# Substitutions in an antibody against a DUF3168 protein

Target, a bacterial DUF3168 domain-containing protein: MIKNLVQTTLDSALSGKDILVHDQTKSGDDASQYVVYSQSGDSEESFADDVPVMKKASISLKYYYRGSLVNTYAGRQAVRANEELIEASMSAAGFDLPFGKLDAGDVDDIGYFVTVFEFEYMRVI

Starting antibody Fv, with heavy (HC) and light (LC) chains each numbered sequentially: VH: EVQLVESGGGLVQPGGSLRLSCAASGFTSIISETHWVRQAPGKGLEWVAYIVTYTGGTSYADSVKGRFTISADTSKNTAYLQMNSLRAEDTAVYYCARFQISPGGIELYWGQGTLVTVSS VL: DIQMTQSPSSLSASVGDRVTITCRASQSIDFYLAWYQQKPGKAPKLLIYSADLLQSGVPSRFSGSRSGTDFTLTISSLQPEDFATYYCQQDRFFRRHGTFGQGTKVEIK

In silico complex, binder last:
Amino acid sequence: MIKNLVQTTLDSALSGKDILVHDQTKSGDDASQYVVYSQSGDSEESFADDVPVMKKASISLKYYYRGSLVNTYAGRQAVRANEELIEASMSAAGFDLPFGKLDAGDVDDIGYFVTVFEFEYMRVI
Amino acid sequence: EVQLVESGGGLVQPGGSLRLSCAASGFTSIISETHWVRQAPGKGLEWVAYIVTYTGGTSYADSVKGRFTISADTSKNTAYLQMNSLRAEDTAVYYCARFQISPGGIELYWGQGTLVTVSS
Amino acid sequence: DIQMTQSPSSLSASVGDRVTITCRASQSIDFYLAWYQQKPGKAPKLLIYSADLLQSGVPSRFSGSRSGTDFTLTISSLQPEDFATYYCQQDRFFRRHGTFGQGTKVEIK
């Protein structure tokens, strides 16, 4: 359910761009940029005495892009615009980004730079 | 065509209450967030509150916490700002603003504003 | 709270002039800064988001830049329709609290 919201949100936000959104694993090769997300946790949160327990879903989202895309100013601007679309659309869907995003560089040593988003979603049980 | 229309402004005495409405039309995204921003006469912009229409999540500026309540009625495509315990410093034009995510990117739409005057 | 200090508070310029407005954040806000234009009696209009990303439909004579906590809006050749008040805002508008700067009124000399 929460993953369906993530998928729908990102497909809509990135419509018309050449950016595929994958649940857990990438399904294609040679893409210049793509998104992979996974649910990294689901925990009970936000107790009030006699009121229902809240739950927190954690979504790890990674936006991958080839280093060659950011060799120009225009390319760097395009990547940042995509990051803003991801963050804004997830916020509008009710996700929080408490620690901001992290530019992790080519952390996997695969020729892609990555921006990491650790989103959180609070809901009533 | 996308439209936001505020209503409900007027003259009210200190300590009084007022409810503003922000009626939306032409929005195609089910994912939305509506904000209230106010501007006192001759002054700058001040953010007041937001609501995530899909989830009902809200947040408020410190200056209005406990006095103002933002809500939404999705069946009417309308957000509301209930303002209680009004003070003279709440006198302002109140704008609603809402964004839409579309193939062309993020668009931010504004209403034309509604005037609230808090005076004895 | 993050405070946004805008300068100058007003300026006079002629059509064709290069106009520069600055905004300083009281602490790091990364690239999260927006610029708005507001004409008398009208709602604000978003010009620039994420420090230097030009909003769709905004003329290319508008540009933004960042140096640390200092942000700049530049109008490369002022046009008659650019006579307005300009605000910066910490661009967490989509996410939560965003403090506006005090505004800069641009008047045609």

All structures and binding effects described here were predicted by computer rather than measured.

1. The first mutant combined HC Ser32→Tyr, LC Phe31→Asn and LC Arg96→Gly. Per the model, binding moved sharply downward, and the starting design remained the running best. LC Arg96 had formed a salt bridge with target Asp96, HC Ser32 had only grazed target Ala92, and LC Phe31 had made no lasting contact. Glycine cannot supply that charge pair, but the mutant had no reliable pose, so the cause stayed uncertain.

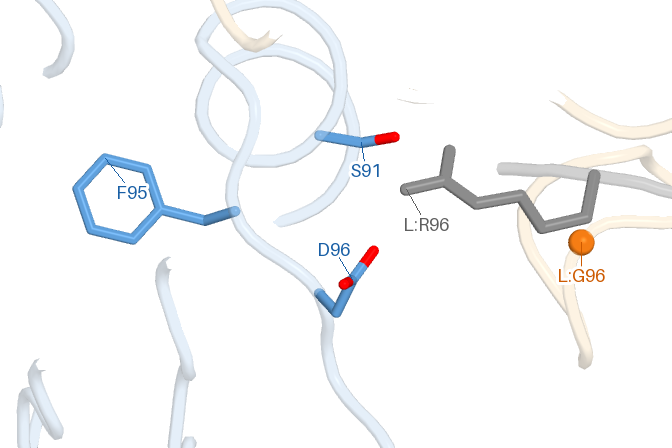
LC Arg96→Gly, with the old side chain in gray, the new residue in orange, and target Ser91, Phe95 and Asp96 in blue. Dashes in these pictures mark polar contacts in a single prediction; the discussion ignores those that don't recur across predictions.

2. Consider HC Glu33→Asn, LC Tyr32→Glu and LC Asp52→Tyr, which greatly worsened predicted binding and were dropped. LC Tyr32 had hydrogen-bonded to target Glu87, LC Asp52 had formed a salt bridge with target Arg80, and HC Glu33 had brushed target Ser91. No convincing complex emerged. Placing an acid beside Glu87 while removing the acid beside Arg80 plausibly spoiled the charge match at both sites.

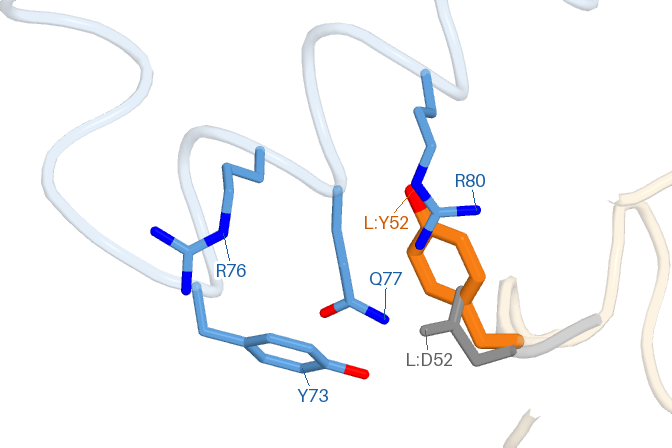
LC Asp52→Tyr with target Tyr73, Arg76, Gln77 and Arg80.

3. Once the binder acquired HC Ser32→Asn, HC Pro103→Leu and LC Arg96→His, the complex was expected to be far less stable, and the running best stood. The two HC residues had only skimmed target Ala92 and Ser15, respectively. The mutant could not be placed with confidence, but histidine, shorter and mostly neutral, was probably a poor partner for target Asp96. Losing proline may also have loosened CDR-H3.

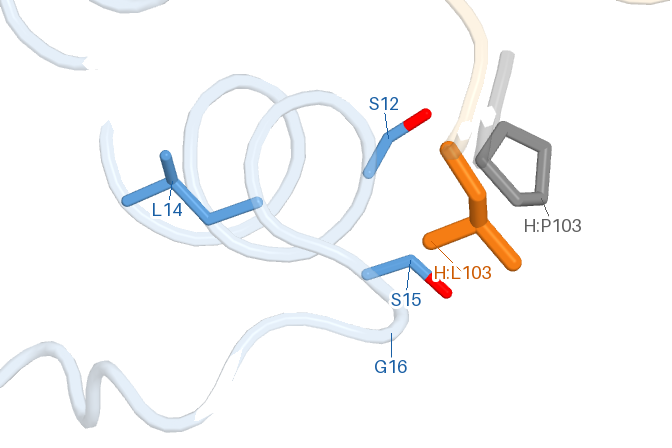
HC Pro103→Leu with target Ser12, Leu14, Ser15 and Gly16.

4. The mutant with HC Val52→Tyr, Tyr54→Asp and Ile101→Asn showed greatly reduced predicted binding and was set aside. HC Ile101 had rested against target Ala88 and Ser89, and HC Tyr54 against target Leu5, while HC Val52 had lightly touched the target from Ser91 to Gly94. Its pose was unresolved. Polar side chains may have suited those packing sites poorly, and the new tyrosine may have lacked room.

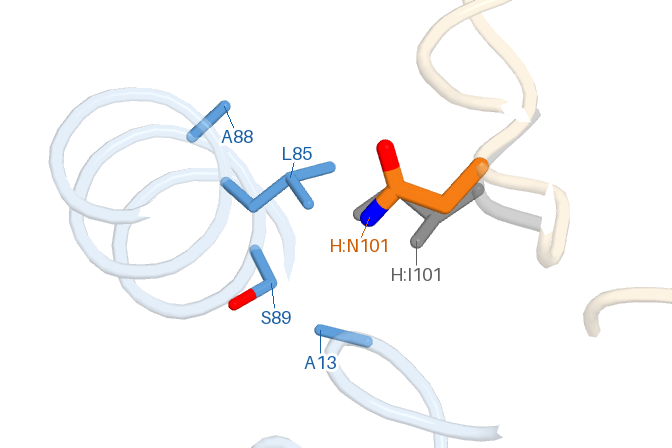
HC Ile101→Asn with target Ala13, Leu85, Ala88 and Ser89.

5. Per the model, binding after HC Ser32→Thr, HC Gly57→Lys and LC Leu53→Phe moved upward, and this mutant became the running best. Where glycine had made no consistent contact, HC Lys57 formed a salt bridge with target Asp96. HC Thr32 still only grazed target Ala92, and LC Phe53 kept packing against target Arg80 and Ala81 but not Gln77. Elsewhere, HC Ile106 lost its packing against target Leu85, and LC Phe94 its backbone hydrogen bond to target Ser91. The new charge pair was the likeliest benefit, though it was not tested alone.

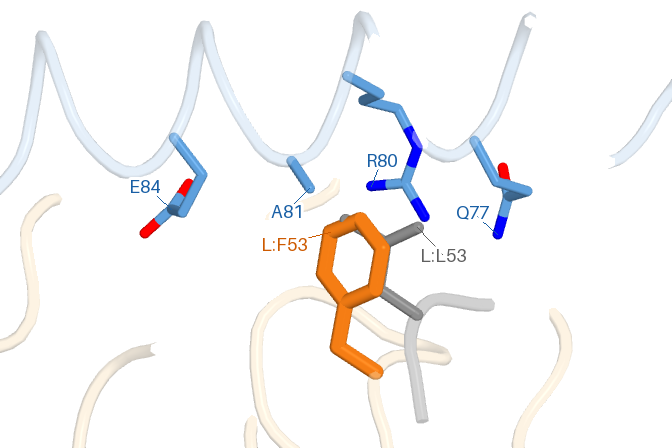
LC Leu53→Phe with target Gln77, Arg80, Ala81 and Glu84.

6. Next came LC Phe31→Ile, Ser50→Thr and Arg96→Lys, which severely weakened modelled binding and were not kept. In the running best, LC Phe31 lay against target Arg80, and LC Ser50 hydrogen-bonded to target Arg80 and Glu84. LC Arg96 no longer had a regular partner. The substitutions were chemically mild, yet no dependable pose resulted, perhaps because the β-branched isoleucine and threonine fitted badly around Arg80.

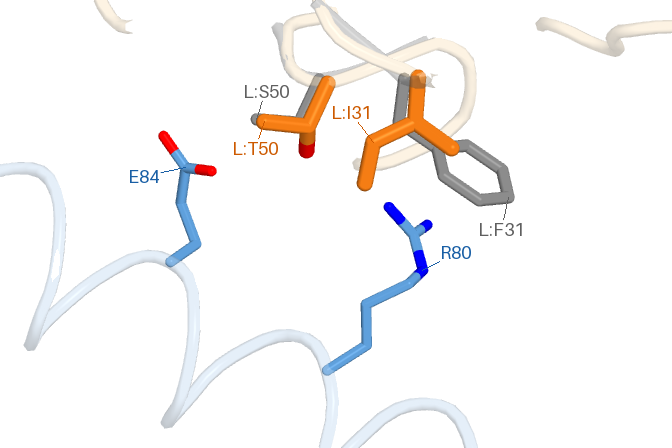
LC Ser50→Thr and Phe31→Ile with target Arg80 and Glu84.

7. With HC Ile31→Leu, LC Tyr32→Phe and LC Phe53→Arg, the complex was predicted to be much less stable, leaving the running best in place. HC Ile31 had packed against target Ala92 and Ala93, and leucine preserved its nonpolar character. Phenylalanine, however, lacked the hydroxyl that LC Tyr32 offered target Glu87, and LC Arg53 would put positive charge near target Arg80. Either could have hurt, but there was no trustworthy structure to check.

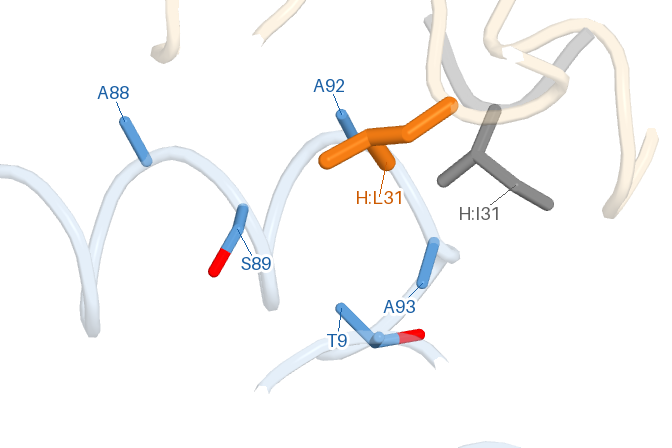
HC Ile31→Leu with target Thr9, Ala88, Ser89, Ala92 and Ala93.

8. The mutant carrying HC Ile31→Leu, LC Phe53→Leu and LC Arg96→Pro showed improved predicted binding and became the running best. HC Leu31 retained target Ala92 and Ala93 and also reached Thr9. The restored LC Leu53 met target Gln77 and Ala81, while LC position 96 made no steady contact before or after. HC Val52 and Phe99 gained packing against target Ala92, and HC Ile101 against target Ala13, although HC Pro103 lost contacts with target Ala13, Ser15 and Lys17. Better nonpolar coverage may explain the gain, which also suggested that the LC substitutions had been the trouble in mutant 7.

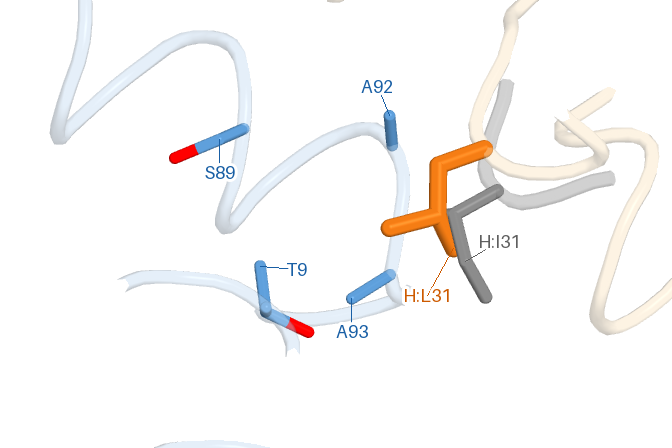
HC Ile31→Leu with target Thr9, Ser89, Ala92 and Ala93.

9. After HC Gly105→Ala, LC Leu53→Phe and LC Phe94→Tyr, computed binding fell far below that of the running best, which was retained. HC Gly105 had just brushed target Leu85, LC Leu53 had packed against target Gln77 and Ala81, and LC Phe94 had lacked a stable contact. No clear pose was found, and the old contacts did not explain the loss, since LC Phe53 had been part of an earlier improvement.

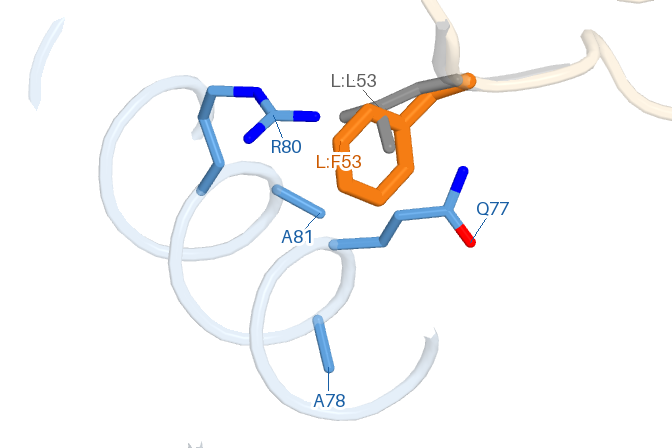
LC Leu53→Phe with target Gln77, Ala78, Arg80 and Ala81.

10. Consider HC Tyr54→Phe, HC Thr55→Leu and LC Tyr32→Phe, which made predicted binding much worse and were discarded. Each removed a hydroxyl. HC Tyr54 had leaned on target Leu5 and HC Thr55 on target Tyr121, while LC Tyr32 had packed against target Glu84 and Glu87 and hydrogen-bonded to the latter. Both mutants containing LC Phe32 lacked a credible pose, suggesting that this bond mattered, though neither isolated it.

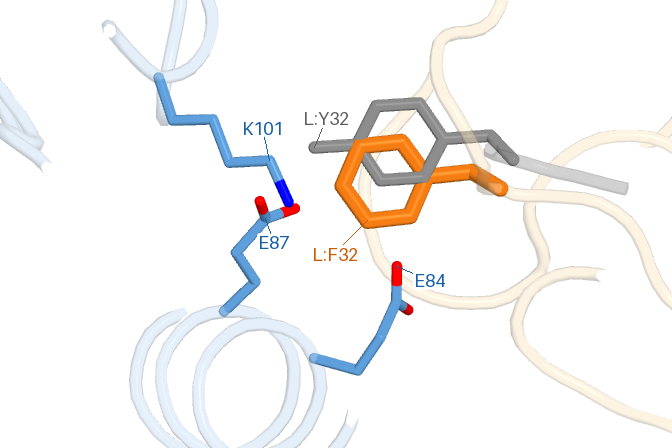
LC Tyr32→Phe with target Glu84, Glu87 and Lys101.

11. When the binder acquired HC Gly105→Ala, LC Phe94→Tyr and LC Pro96→Arg, the complex was predicted to be more stable, giving a new running best. Unlike the phenylalanine, LC Tyr94 packed against target Glu84, Glu87 and Ala88, hydrogen-bonded to Glu84 and made a backbone hydrogen bond to Ser91. HC Ala105 still scarcely touched target Leu85, and LC Arg96 found no steady partner. Elsewhere, HC Glu33 gained a hydrogen bond to the backbone of target Ala92, while HC Val52 and LC Tyr32 gained packing against target Gly94 and Lys101, respectively. LC Tyr94 looked important, but mutant 9 had also carried it with HC Ala105, so any benefit apparently depended on LC Leu53, LC Arg96 or both.

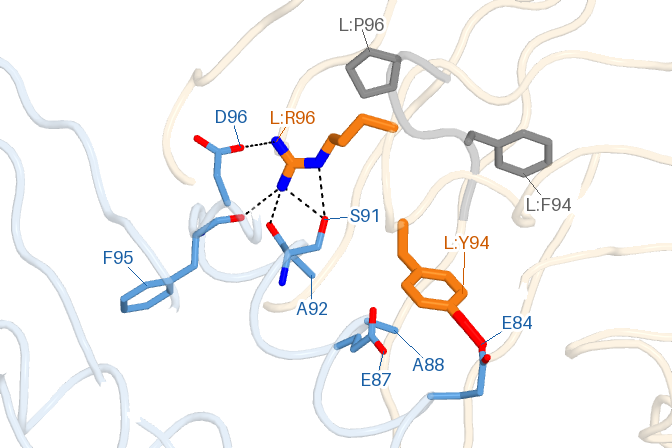
LC Phe94→Tyr and Pro96→Arg with target Glu84, Glu87, Ala88, Ser91, Ala92, Phe95 and Asp96.

12. The HC Leu31→Thr, Lys57→Ser and Ala105→Val mutant showed far weaker modelled binding and was not carried forward. Its placement was uncertain, so only the old contacts offered clues. Serine could not replace the salt bridge from HC Lys57 to target Asp96, and threonine probably covered target Thr9, Ala92 and Ala93 less fully than leucine. Valine may also have crowded target Leu85.

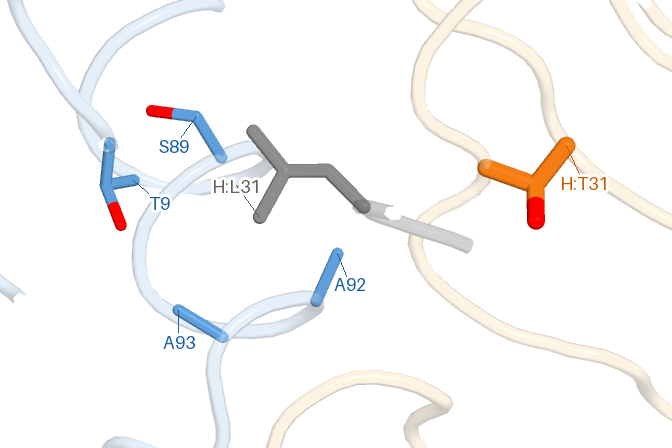
HC Leu31→Thr with target Thr9, Ser89, Ala92 and Ala93.

13. Per the model, binding after HC Lys57→Ile, HC Gly104→Ser and LC Phe31→Leu dropped steeply, and the running best held. Isoleucine removed the charge paired with target Asp96, and leucine removed the ring lying against target Arg80. HC Gly104 had shared a backbone-to-backbone hydrogen bond with target Ala13, possibly in a conformation that serine would strain. With no settled pose, these explanations remained inferences.

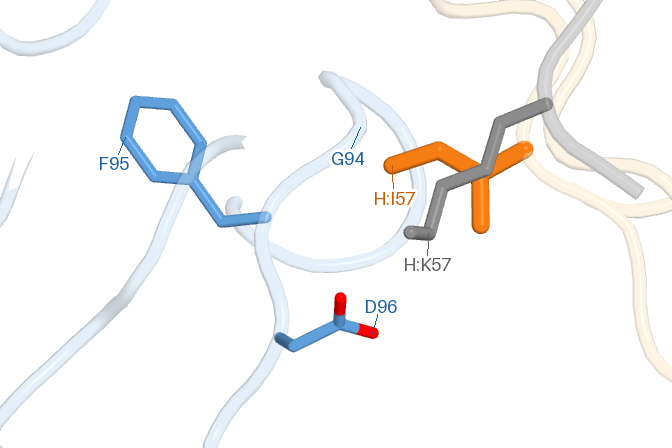
HC Lys57→Ile with target Gly94, Phe95 and Asp96.

14. Take HC Pro103→Thr, HC Ile106→Val and LC Phe31→Leu, which greatly worsened predicted binding and were rejected. HC Ile106 had spanned target Glu84, Leu85 and Ala88, whereas the shorter valine kept only Leu85. LC Leu31 merely grazed target Arg80, and HC Glu33 lost its packing against target Ser91 and Ala92 and its bond to the Ala92 backbone. New packing of HC Thr103 against target Ser15, and HC Tyr54 against target Leu5, apparently failed to compensate.

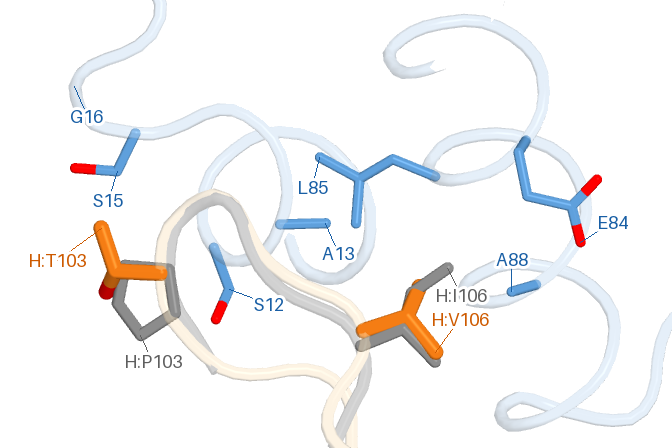
HC Ile106→Val and Pro103→Thr with target Ser12, Ala13, Ser15, Gly16, Glu84, Leu85 and Ala88.

15. Given HC Val52→Arg, HC Thr55→Asp and LC Arg95→Gly, the complex was expected to be far less stable, so the running best was unchanged. LC Arg95 had formed a salt bridge with target Glu87, HC Val52 had sat against target Ala92 and Gly94, and HC Thr55 had skimmed target Ala93 and Gly94. No firm pose emerged. Losing the bridge and bringing charges onto that uncharged patch were both plausible causes.

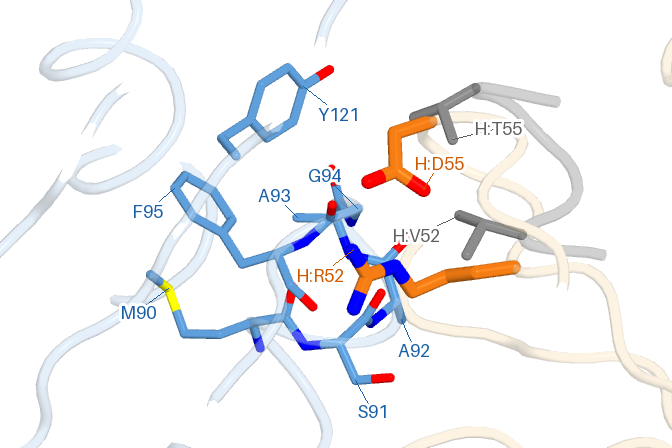
HC Val52→Arg and Thr55→Asp with target Met90, Ser91, Ala92, Ala93, Gly94, Phe95 and Tyr121.

Mutant 11 was the best overall, with far better predicted binding than the starting design. It carried HC Ile31→Leu, Ser32→Thr, Gly57→Lys and Gly105→Ala, plus LC Phe94→Tyr, while LC positions 53 and 96 had returned to their original residues.

Its sequence: VH: EVQLVESGGGLVQPGGSLRLSCAASGFTSILTETHWVRQAPGKGLEWVAYIVTYTGKTSYADSVKGRFTISADTSKNTAYLQMNSLRAEDTAVYYCARFQISPGAIELYWGQGTLVTVSS VL: DIQMTQSPSSLSASVGDRVTITCRASQSIDFYLAWYQQKPGKAPKLLIYSADLLQSGVPSRFSGSRSGTDFTLTISSLQPEDFATYYCQQDRFYRRHGTFGQGTKVEIK

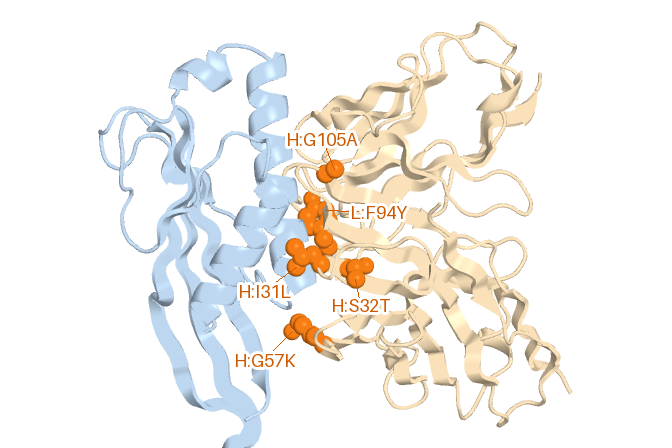
The whole final complex, with the target in pale blue, the binder in pale orange and side chains that differ from the start as orange spheres.

The predictions favored nonpolar side chains over the target's alanine-rich helical surface. HC Leu31, Val52 and Phe99 gathered around target Ala92, HC Ile101 and Ile106 covered target Ala88, and LC Leu53 lay against target Ala81. They also favored complementary charges, pairing HC Lys57 with target Asp96, LC Arg95 with target Glu87, LC Asp52 with target Arg80, and LC Asp30 with target Lys101.

The preferred design offered target Glu84 and Glu87 the hydroxyl-bearing LC Tyr32, Ser50 and Tyr94, and gave target Arg80 the ring of LC Phe31. HC Glu33 added hydrogen bonds to target Ser91 and Ala92, and HC Gly104 to target Ala13. Because substitutions came in groups, each single preference remained tentative. Taken together, the predictions argued against breaking the charge pairs, removing the hydroxyl beside Glu87, shortening the packing side chains, or putting polar or charged groups in their place.